# A nanobody against a CheW-like domain

The surface covered by this nanobody lay on a CheW-like domain-containing protein from Campylobacterales. It ran from a short helix across neighbouring strands to a loop, mixing hydrophobic side chains with charged ones.

Target sequence: MSIIESNQLLTFKLGNETYGIQISKVREILTYPTVTPIPDASRWVKGVINLRGEVAPVIDLRVRFNINNDPVYTNRTIIIAVKTQDARMIGLVVDEVSDMENAELDRLYPAPDMGTSIAPEYLKGLFKKEDKMIVILDIDRILDKEEMQKLSRQSPETTHVLSASA

Starting nanobody: QVQLVESGGGLVQAGGSLRLSCAASRSITHLFSMGWYRQAPGKQRELVADIRIAGYPYYADSVKGRFTIARDNAKNTAYLQMNSLKPEDTAVYYCNARDISRGTEYLWGQGTQVTVSS

Predicted structure:
Amino acid sequence: MSIIESNQLLTFKLGNETYGIQISKVREILTYPTVTPIPDASRWVKGVINLRGEVAPVIDLRVRFNINNDPVYTNRTIIIAVKTQDARMIGLVVDEVSDMENAELDRLYPAPDMGTSIAPEYLKGLFKKEDKMIVILDIDRILDKEEMQKLSRQSPETTHVLSASA
Amino acid sequence: QVQLVESGGGLVQAGGSLRLSCAASRSITHLFSMGWYRQAPGKQRELVADIRIAGYPYYADSVKGRFTIARDNAKNTAYLQMNSLKPEDTAVYYCNARDISRGTEYLWGQGTQVTVSS
Repeated sequence: MSIIESNQLLTFKLGNETYGIQISKVREILTYPTVTPIPDASRWVKGVINLRGEVAPVIDLRVRFNINNDPVYTNRTIIIAVKTQDARMIGLVVDEVSDMENAELDRLYPAPDMGTSIAPEYLKGLFKKEDKMIVILDIDRILDKEEMQKLSRQSPETTHVLSASA
Repeated sequence: QVQLVESGGGLVQAGGSLRLSCAASRSITHLFSMGWYRQAPGKQRELVADIRIAGYPYYADSVKGRFTIARDNAKNTAYLQMNSLKPEDTAVYYCNARDISRGTEYLWGQGTQVTVSS
């Protein structure tokens, strides 16, 4: 196994910035119409998805980080399903998926204190290649303890009851 | 444009084995997933197995334990090892892939016939 495969990033857009997630964390890429809404959820919690029997909350990163507080949802809207290190599945709504990049170690830089839309505590760093800058998200830090607790209280059990009404 | 080329189909007796291969026509690393669907006459195409670029093989219940999927990302090639074949495995097997650079679009091969005789 080459080091390039362990350093691969899935790239995507949030607003005008390009972001990346380690491909090893990515379980699926879906379209938005597969989402089942949750009543009374936070604005950035859009519902749940069912991935081969595993139910996961879907959050909109654009709303979560105040990048776009009123996005439009269509059948072309993309969800990236990720698995955190604590084995939780989370769906992430993004503006668009771009491509994969091989993140070479000598082109990785620490996350800056300023200059990105998302605060550095949610980032692993930056990858710079030519004129391209990719902001690397830390999917294990995107939600803090309080936010994770809120998702647990709005758990799939609550969503399952509401989804079964159809 | 990427083309998928299947090989390895054929006629085999029940209890036998076959190994299917699927190669992408260009050596790109942008295939998020590769896998196999099958379609028997008069039936709907069904997922058999797939595997993501980072691993995570998935199997339909009907083949779990008998079939093994693997991929070689450097060659953009997927393999389906089919053991303990049964007559009900008889179908046209289609390679399938998803190209990340084209969103969630599916790519399909031409299919290869697998026939399992009793």

Residues are numbered sequentially along each chain, not by an antibody scheme. All structures were computed, and every effect on binding was a judgement of a modelled interface, never a measurement. Each candidate carried substitutions in the binder and was compared with the parent sequence, the best design up to that point.

## The CDR3 tip and the CDR2 flank

The first candidate was Arg102→Gly, at a CDR3 arginine with no steady target contact. Predicted affinity was far lower, and the binder could not be placed reliably. The contacts did not explain this, although glycine may have made the loop too flexible.

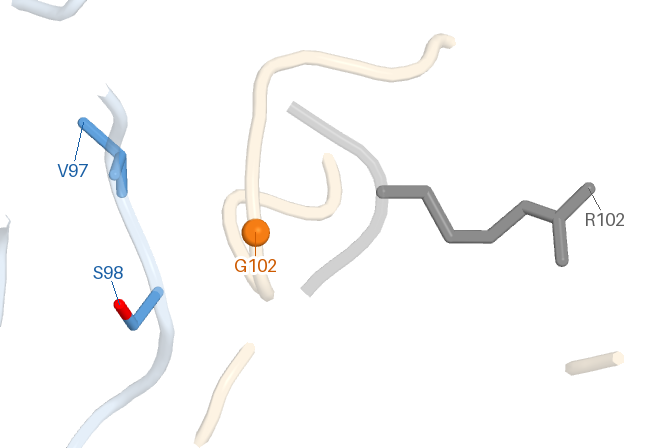
Arg102→Gly laid onto the parent's pose near target Val97 and Ser98, with the old side chain gray, the new one orange and target residues blue. These views use one predicted model apiece and draw its polar contacts as dashes; only those that persist from model to model count as bonds in the text.

Tyr58→Thr replaced a CDR2 ring that rested against target Arg52. It was predicted to weaken binding greatly, leaving no dependable binding geometry. Threonine probably could not match the broad face that tyrosine offers an arginine.

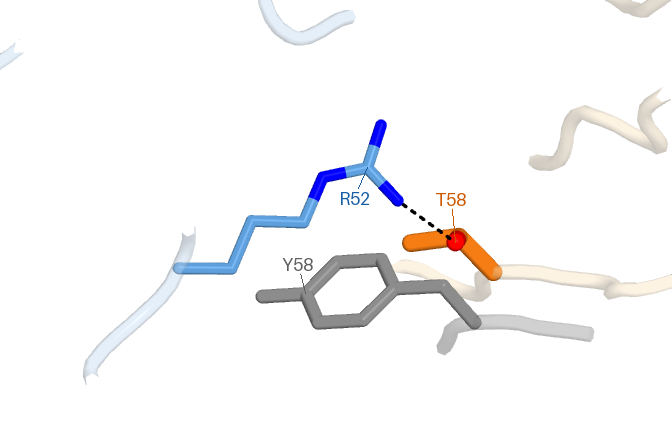
Tyr58→Thr beside target Arg52.

## The middle of the interface

Asp50→Val + Tyr56→Trp + Arg98→Lys altered three polar contacts. Binder Asp50 formed a salt bridge with target Arg52, Tyr56 lay against target Arg27 and hydrogen-bonded to the Ser24 backbone, and Arg98 paired with target Glu28 and bonded to the Ile29 backbone. With these substitutions, modelled binding appeared greatly diminished. No convincing complex emerged, and the blame could not be divided.

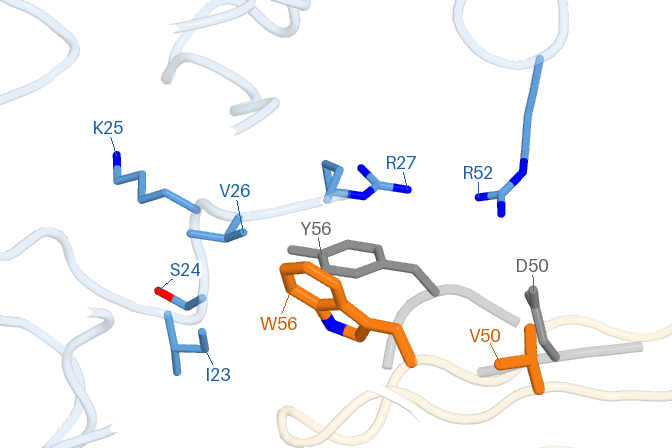
Tyr56→Trp and Asp50→Val with target Ile23 through Arg27 and Arg52.

Next came Thr29→Met + Ile53→Gln + Ile100→Met. Binder Thr29 grazed target Met100, Ile53 touched target Ile23 and Met100, and Ile100 sat among target Leu10, Ile29, Asp99 and Met100. The computed complex was far less stable, with no settled orientation. Putting longer, flexible chains into a hydrophobic patch may have spoiled the fit.

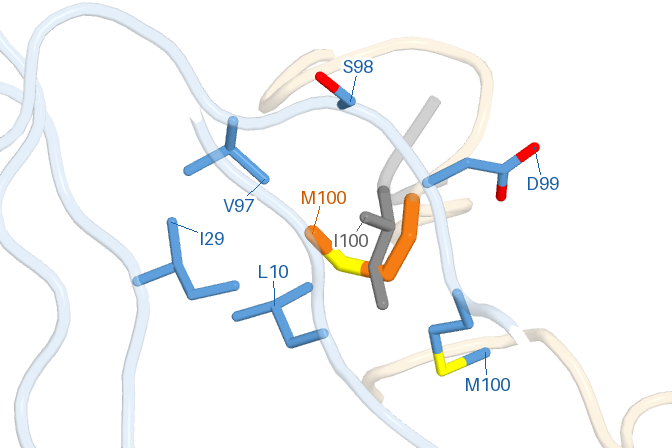
Ile100→Met among target Leu10, Ile29 and Val97 through Met100.

Phe32→Lys removed a CDR1 ring nestled against target Ile23, Val26, Glu28 and Ile29. In the model it strongly disfavored binding, and the binder's position became uncertain. Even with a glutamate nearby, this mostly nonpolar pocket was probably a poor home for a charge.

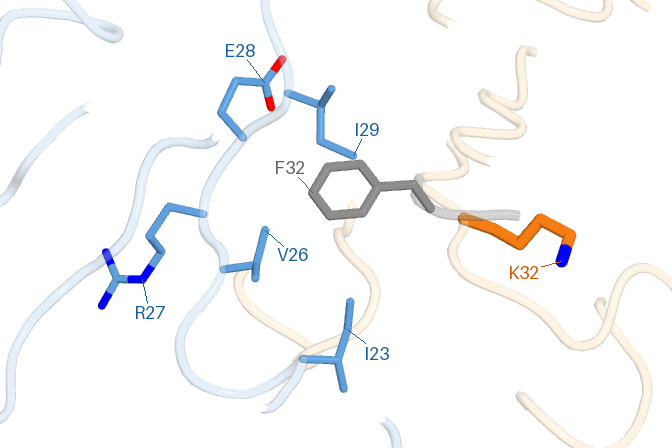
Phe32→Lys laid onto the parent's pose, with target Ile23 and Val26 through Ile29.

Tyr56→Lys changed only the tyrosine that met target Arg27 and the Ser24 backbone. The variant was expected to bind far less strongly than the parent sequence and could not be docked with confidence. Lysine gave up the ring and probably brought an unwelcome positive charge toward that arginine.

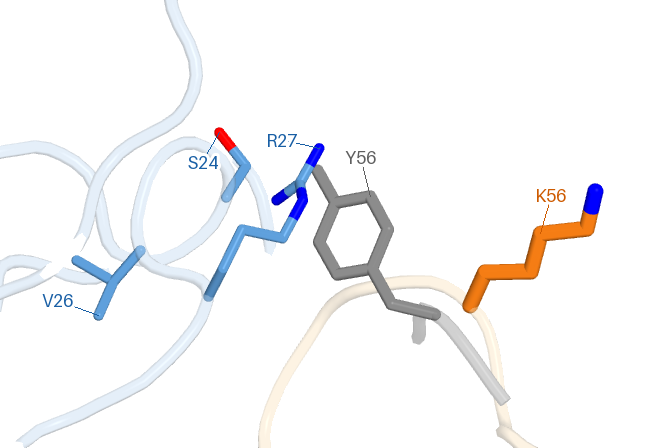
Tyr56→Lys near target Ser24, Val26 and Arg27.

## The helix and the Asp99 strand of the target

Ala54→Asp + Ile100→Val + Ser101→Arg involved both areas. Binder Ala54 brushed target Ile23 and Ser24, Ile100 occupied the patch around target Leu10 and Met100, and Ser101 skimmed target Ser98 and Asp99. Predicted affinity was far higher, and this candidate became the parent sequence.

Binder Arg101 formed a salt bridge with target Asp99, Val100 settled against target Val97, Asp99 and Met100, and Asp54 made only light contacts. Binder Phe32 also reached target Met100, while binder Arg52 lost its bond to the target's Arg27 backbone and met Ile23. The new charge pair and snug valine plausibly helped, but neither was tested alone.

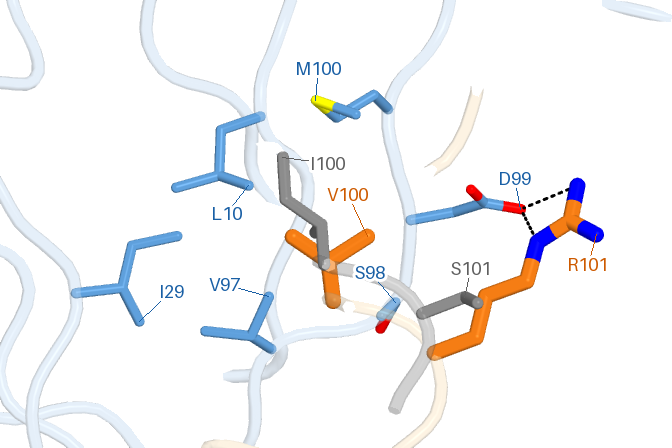
Ile100→Val and Ser101→Arg with target Leu10, Ile29 and Val97 through Met100.

## CDR2 and the target's arginines

Arg52→Glu reversed the charge of a binder residue that lay along target Ile23 and Ser24, bonded to the Val26 backbone and sat near the like-charged Arg27. It was predicted to weaken binding sharply, and no trustworthy arrangement remained. Arginine's reach and hydrogen-bond donors apparently mattered more than any repulsion, since glutamate cannot donate to a backbone carbonyl.

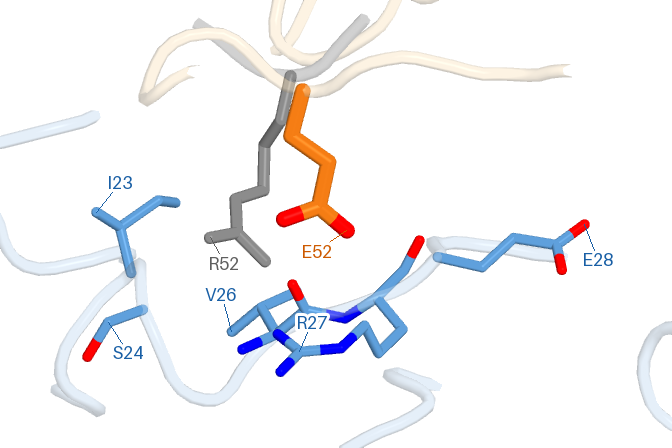
Binder Arg52→Glu with target Ile23, Ser24 and Val26 through Glu28.

In Asp50→Ile + Asp54→Glu + Tyr58→Asp, the original Asp50 and Tyr58 both engaged target Arg52, while Asp54 lightly touched target Gln8, Ile23 and Ser24. Computed binding appeared much diminished. Binder Asp58 took over the salt bridge, Ile50 scarcely reached target Glu28, and Glu54 leaned on the helix. Binder Arg52 left that helix and approached target Arg52. Relocating the charge pair apparently did not make up for these disturbances.

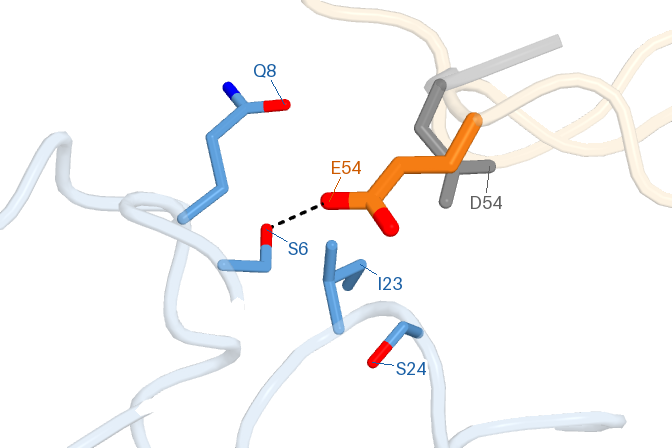
Asp54→Glu near target Ser6, Gln8, Ile23 and Ser24.

Thr29→Val + Tyr58→Ile changed the threonine grazing target Met100 and the ring against target Arg52. The modelled complex was far less stable. Binder Val29 stayed peripheral, Ile58 hardly reached the arginine, and the salt bridges from binder Asp50 and Arg101 disappeared. Given the earlier threonine result, losing the ring was the likelier cause.

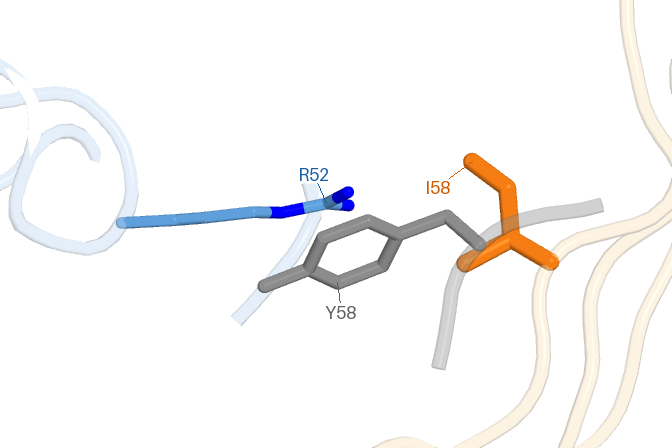
Tyr58→Ile beside target Arg52.

## The hydrophobic strand surface

Ile53→Val + Thr104→Leu changed binder residues that by then touched target Met100, and target Ile29 and Ile78, respectively. The pair was predicted to favor binding and was carried forward. Binder Val53 contacted both Ile23 and Met100 of the target, Leu104 added target Leu30, and Arg98 regained a salt bridge with target Glu28 while nearing target Arg52. Better hydrophobic coverage was a reasonable explanation, though each substitution's share was unknown.

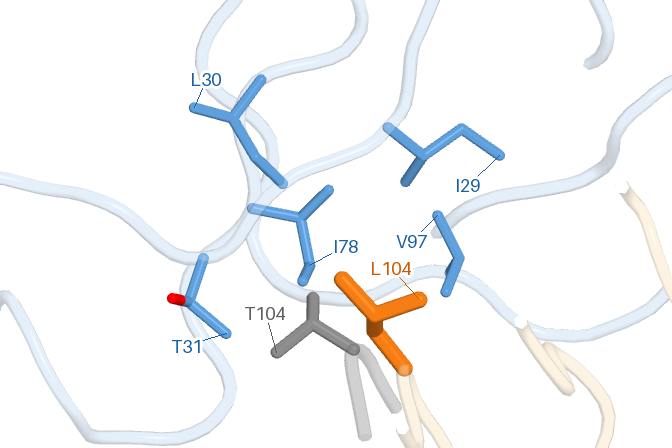
Thr104→Leu with target Ile29, Leu30, Thr31, Ile78 and Val97.

## The helix edge and nearby charges

Asp54→Ala restored the starting residue where aspartate now rested against target Ile23. The variant was expected to bind less strongly than the parent sequence. Alanine only brushed the helix, binder Phe32 lost target Met100, and binder Arg52 shifted from the helix toward target Arg52. Aspartate therefore seemed to contribute, perhaps by positioning its neighbours.

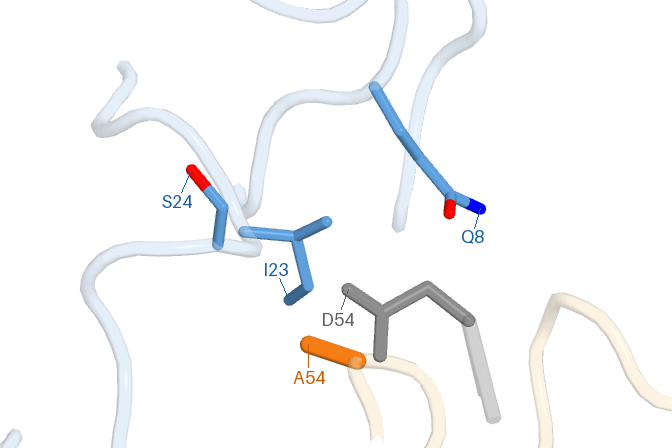
Asp54→Ala near target Gln8, Ile23 and Ser24.

Arg52→Gln + Tyr58→Asp replaced the binder arginine lying along the helix and the tyrosine against target Arg52. Predicted affinity was far lower. Gln52 kept the bond to the target's Val26 backbone but lost the helix contacts, and Asp58 again paired with target Arg52. These polar links apparently could not replace the packing of two large side chains.

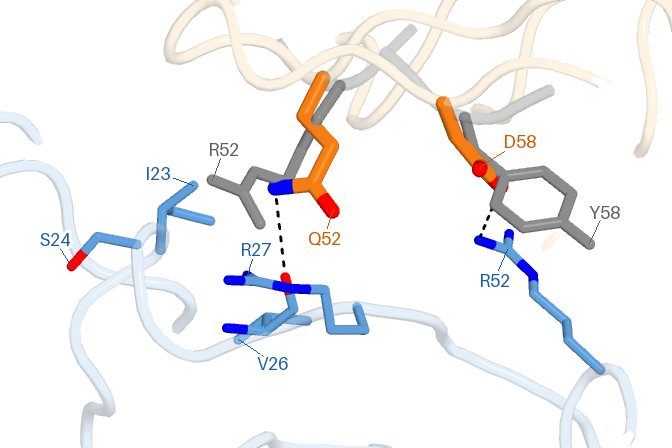
Binder Arg52→Gln and Tyr58→Asp with target Ile23, Ser24, Val26, Arg27 and Arg52.

Arg98→Gln removed a binder arginine that paired with target Glu28, bonded to the Ile29 backbone and sat close to target Arg52. It was predicted to strengthen binding, giving a new parent sequence. Glutamine kept the backbone bond, and binder Gly103 gained a main-chain hydrogen bond with target Val97. Relief from repulsion, along with that new bond, probably outweighed the lost salt bridge.

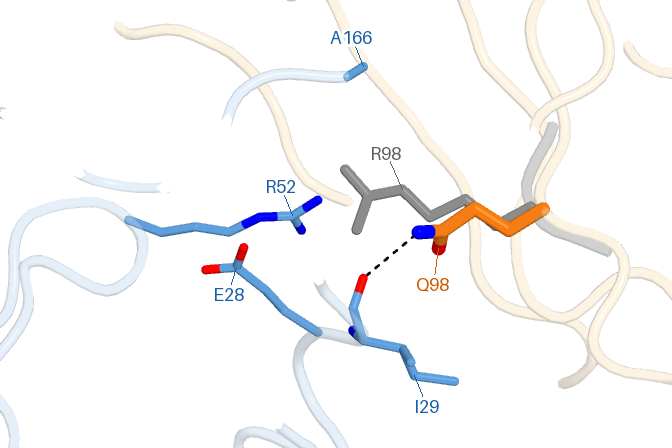
Arg98→Gln with target Glu28, Ile29, Arg52 and Ala166.

## The CDR1 rim

His30→Gly removed a side chain that by then only skimmed target Asp99 and Met100. Modelled binding appeared essentially unaffected, and the parent sequence was retained. Glycine still brushed target Met100, suggesting that the histidine added little.

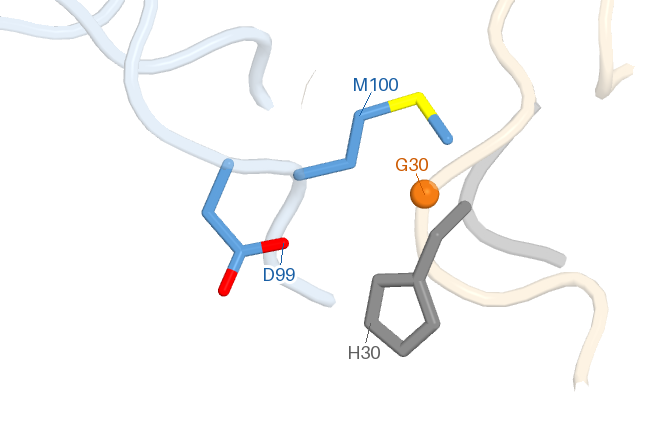
His30→Gly near target Asp99 and Met100.

## The design and its target

The best design carried Ile53→Val + Ala54→Asp + Arg98→Gln + Ile100→Val + Ser101→Arg + Thr104→Leu. It had a confidently modelled interface and was predicted to bind far better than the starting nanobody.

Final sequence: QVQLVESGGGLVQAGGSLRLSCAASRSITHLFSMGWYRQAPGKQRELVADIRVDGYPYYADSVKGRFTIARDNAKNTAYLQMNSLKPEDTAVYYCNAQDVRRGLEYLWGQGTQVTVSS

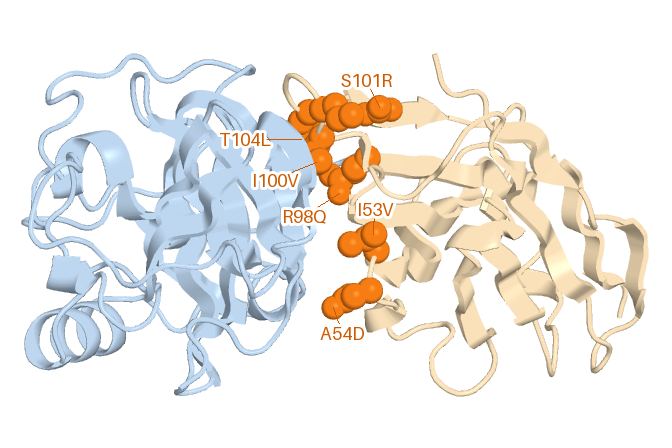
The final complex, with the target pale blue, the binder pale orange and side chains that differ from the start as orange spheres.

The predictions favored nonpolar side chains over the target's Leu10, Ile23, Val26, Ile29, Leu30, Ile78 and Met100, supplied by binder Phe32, Val53, Val100 and Leu104. They favored binder Tyr56 against target Arg27, and Tyr58 with Asp50 against target Arg52. Along the helix, the preferred binder residues were Arg52 and Asp54.

In CDR3, the models favored neutral Gln98 bonding to the target's Ile29 backbone, with Arg102 and Gly103 making main-chain bonds to target Ser98 and Val97. Binder Arg101 arrived in a successful group, but its salt bridge was not a steady feature of the final model.

The predictions argued against lysine at binder positions 32 and 56, glycine at 102, shortening the arginine at 52, and trading the ring at 58 for a smaller residue, even one that formed a salt bridge.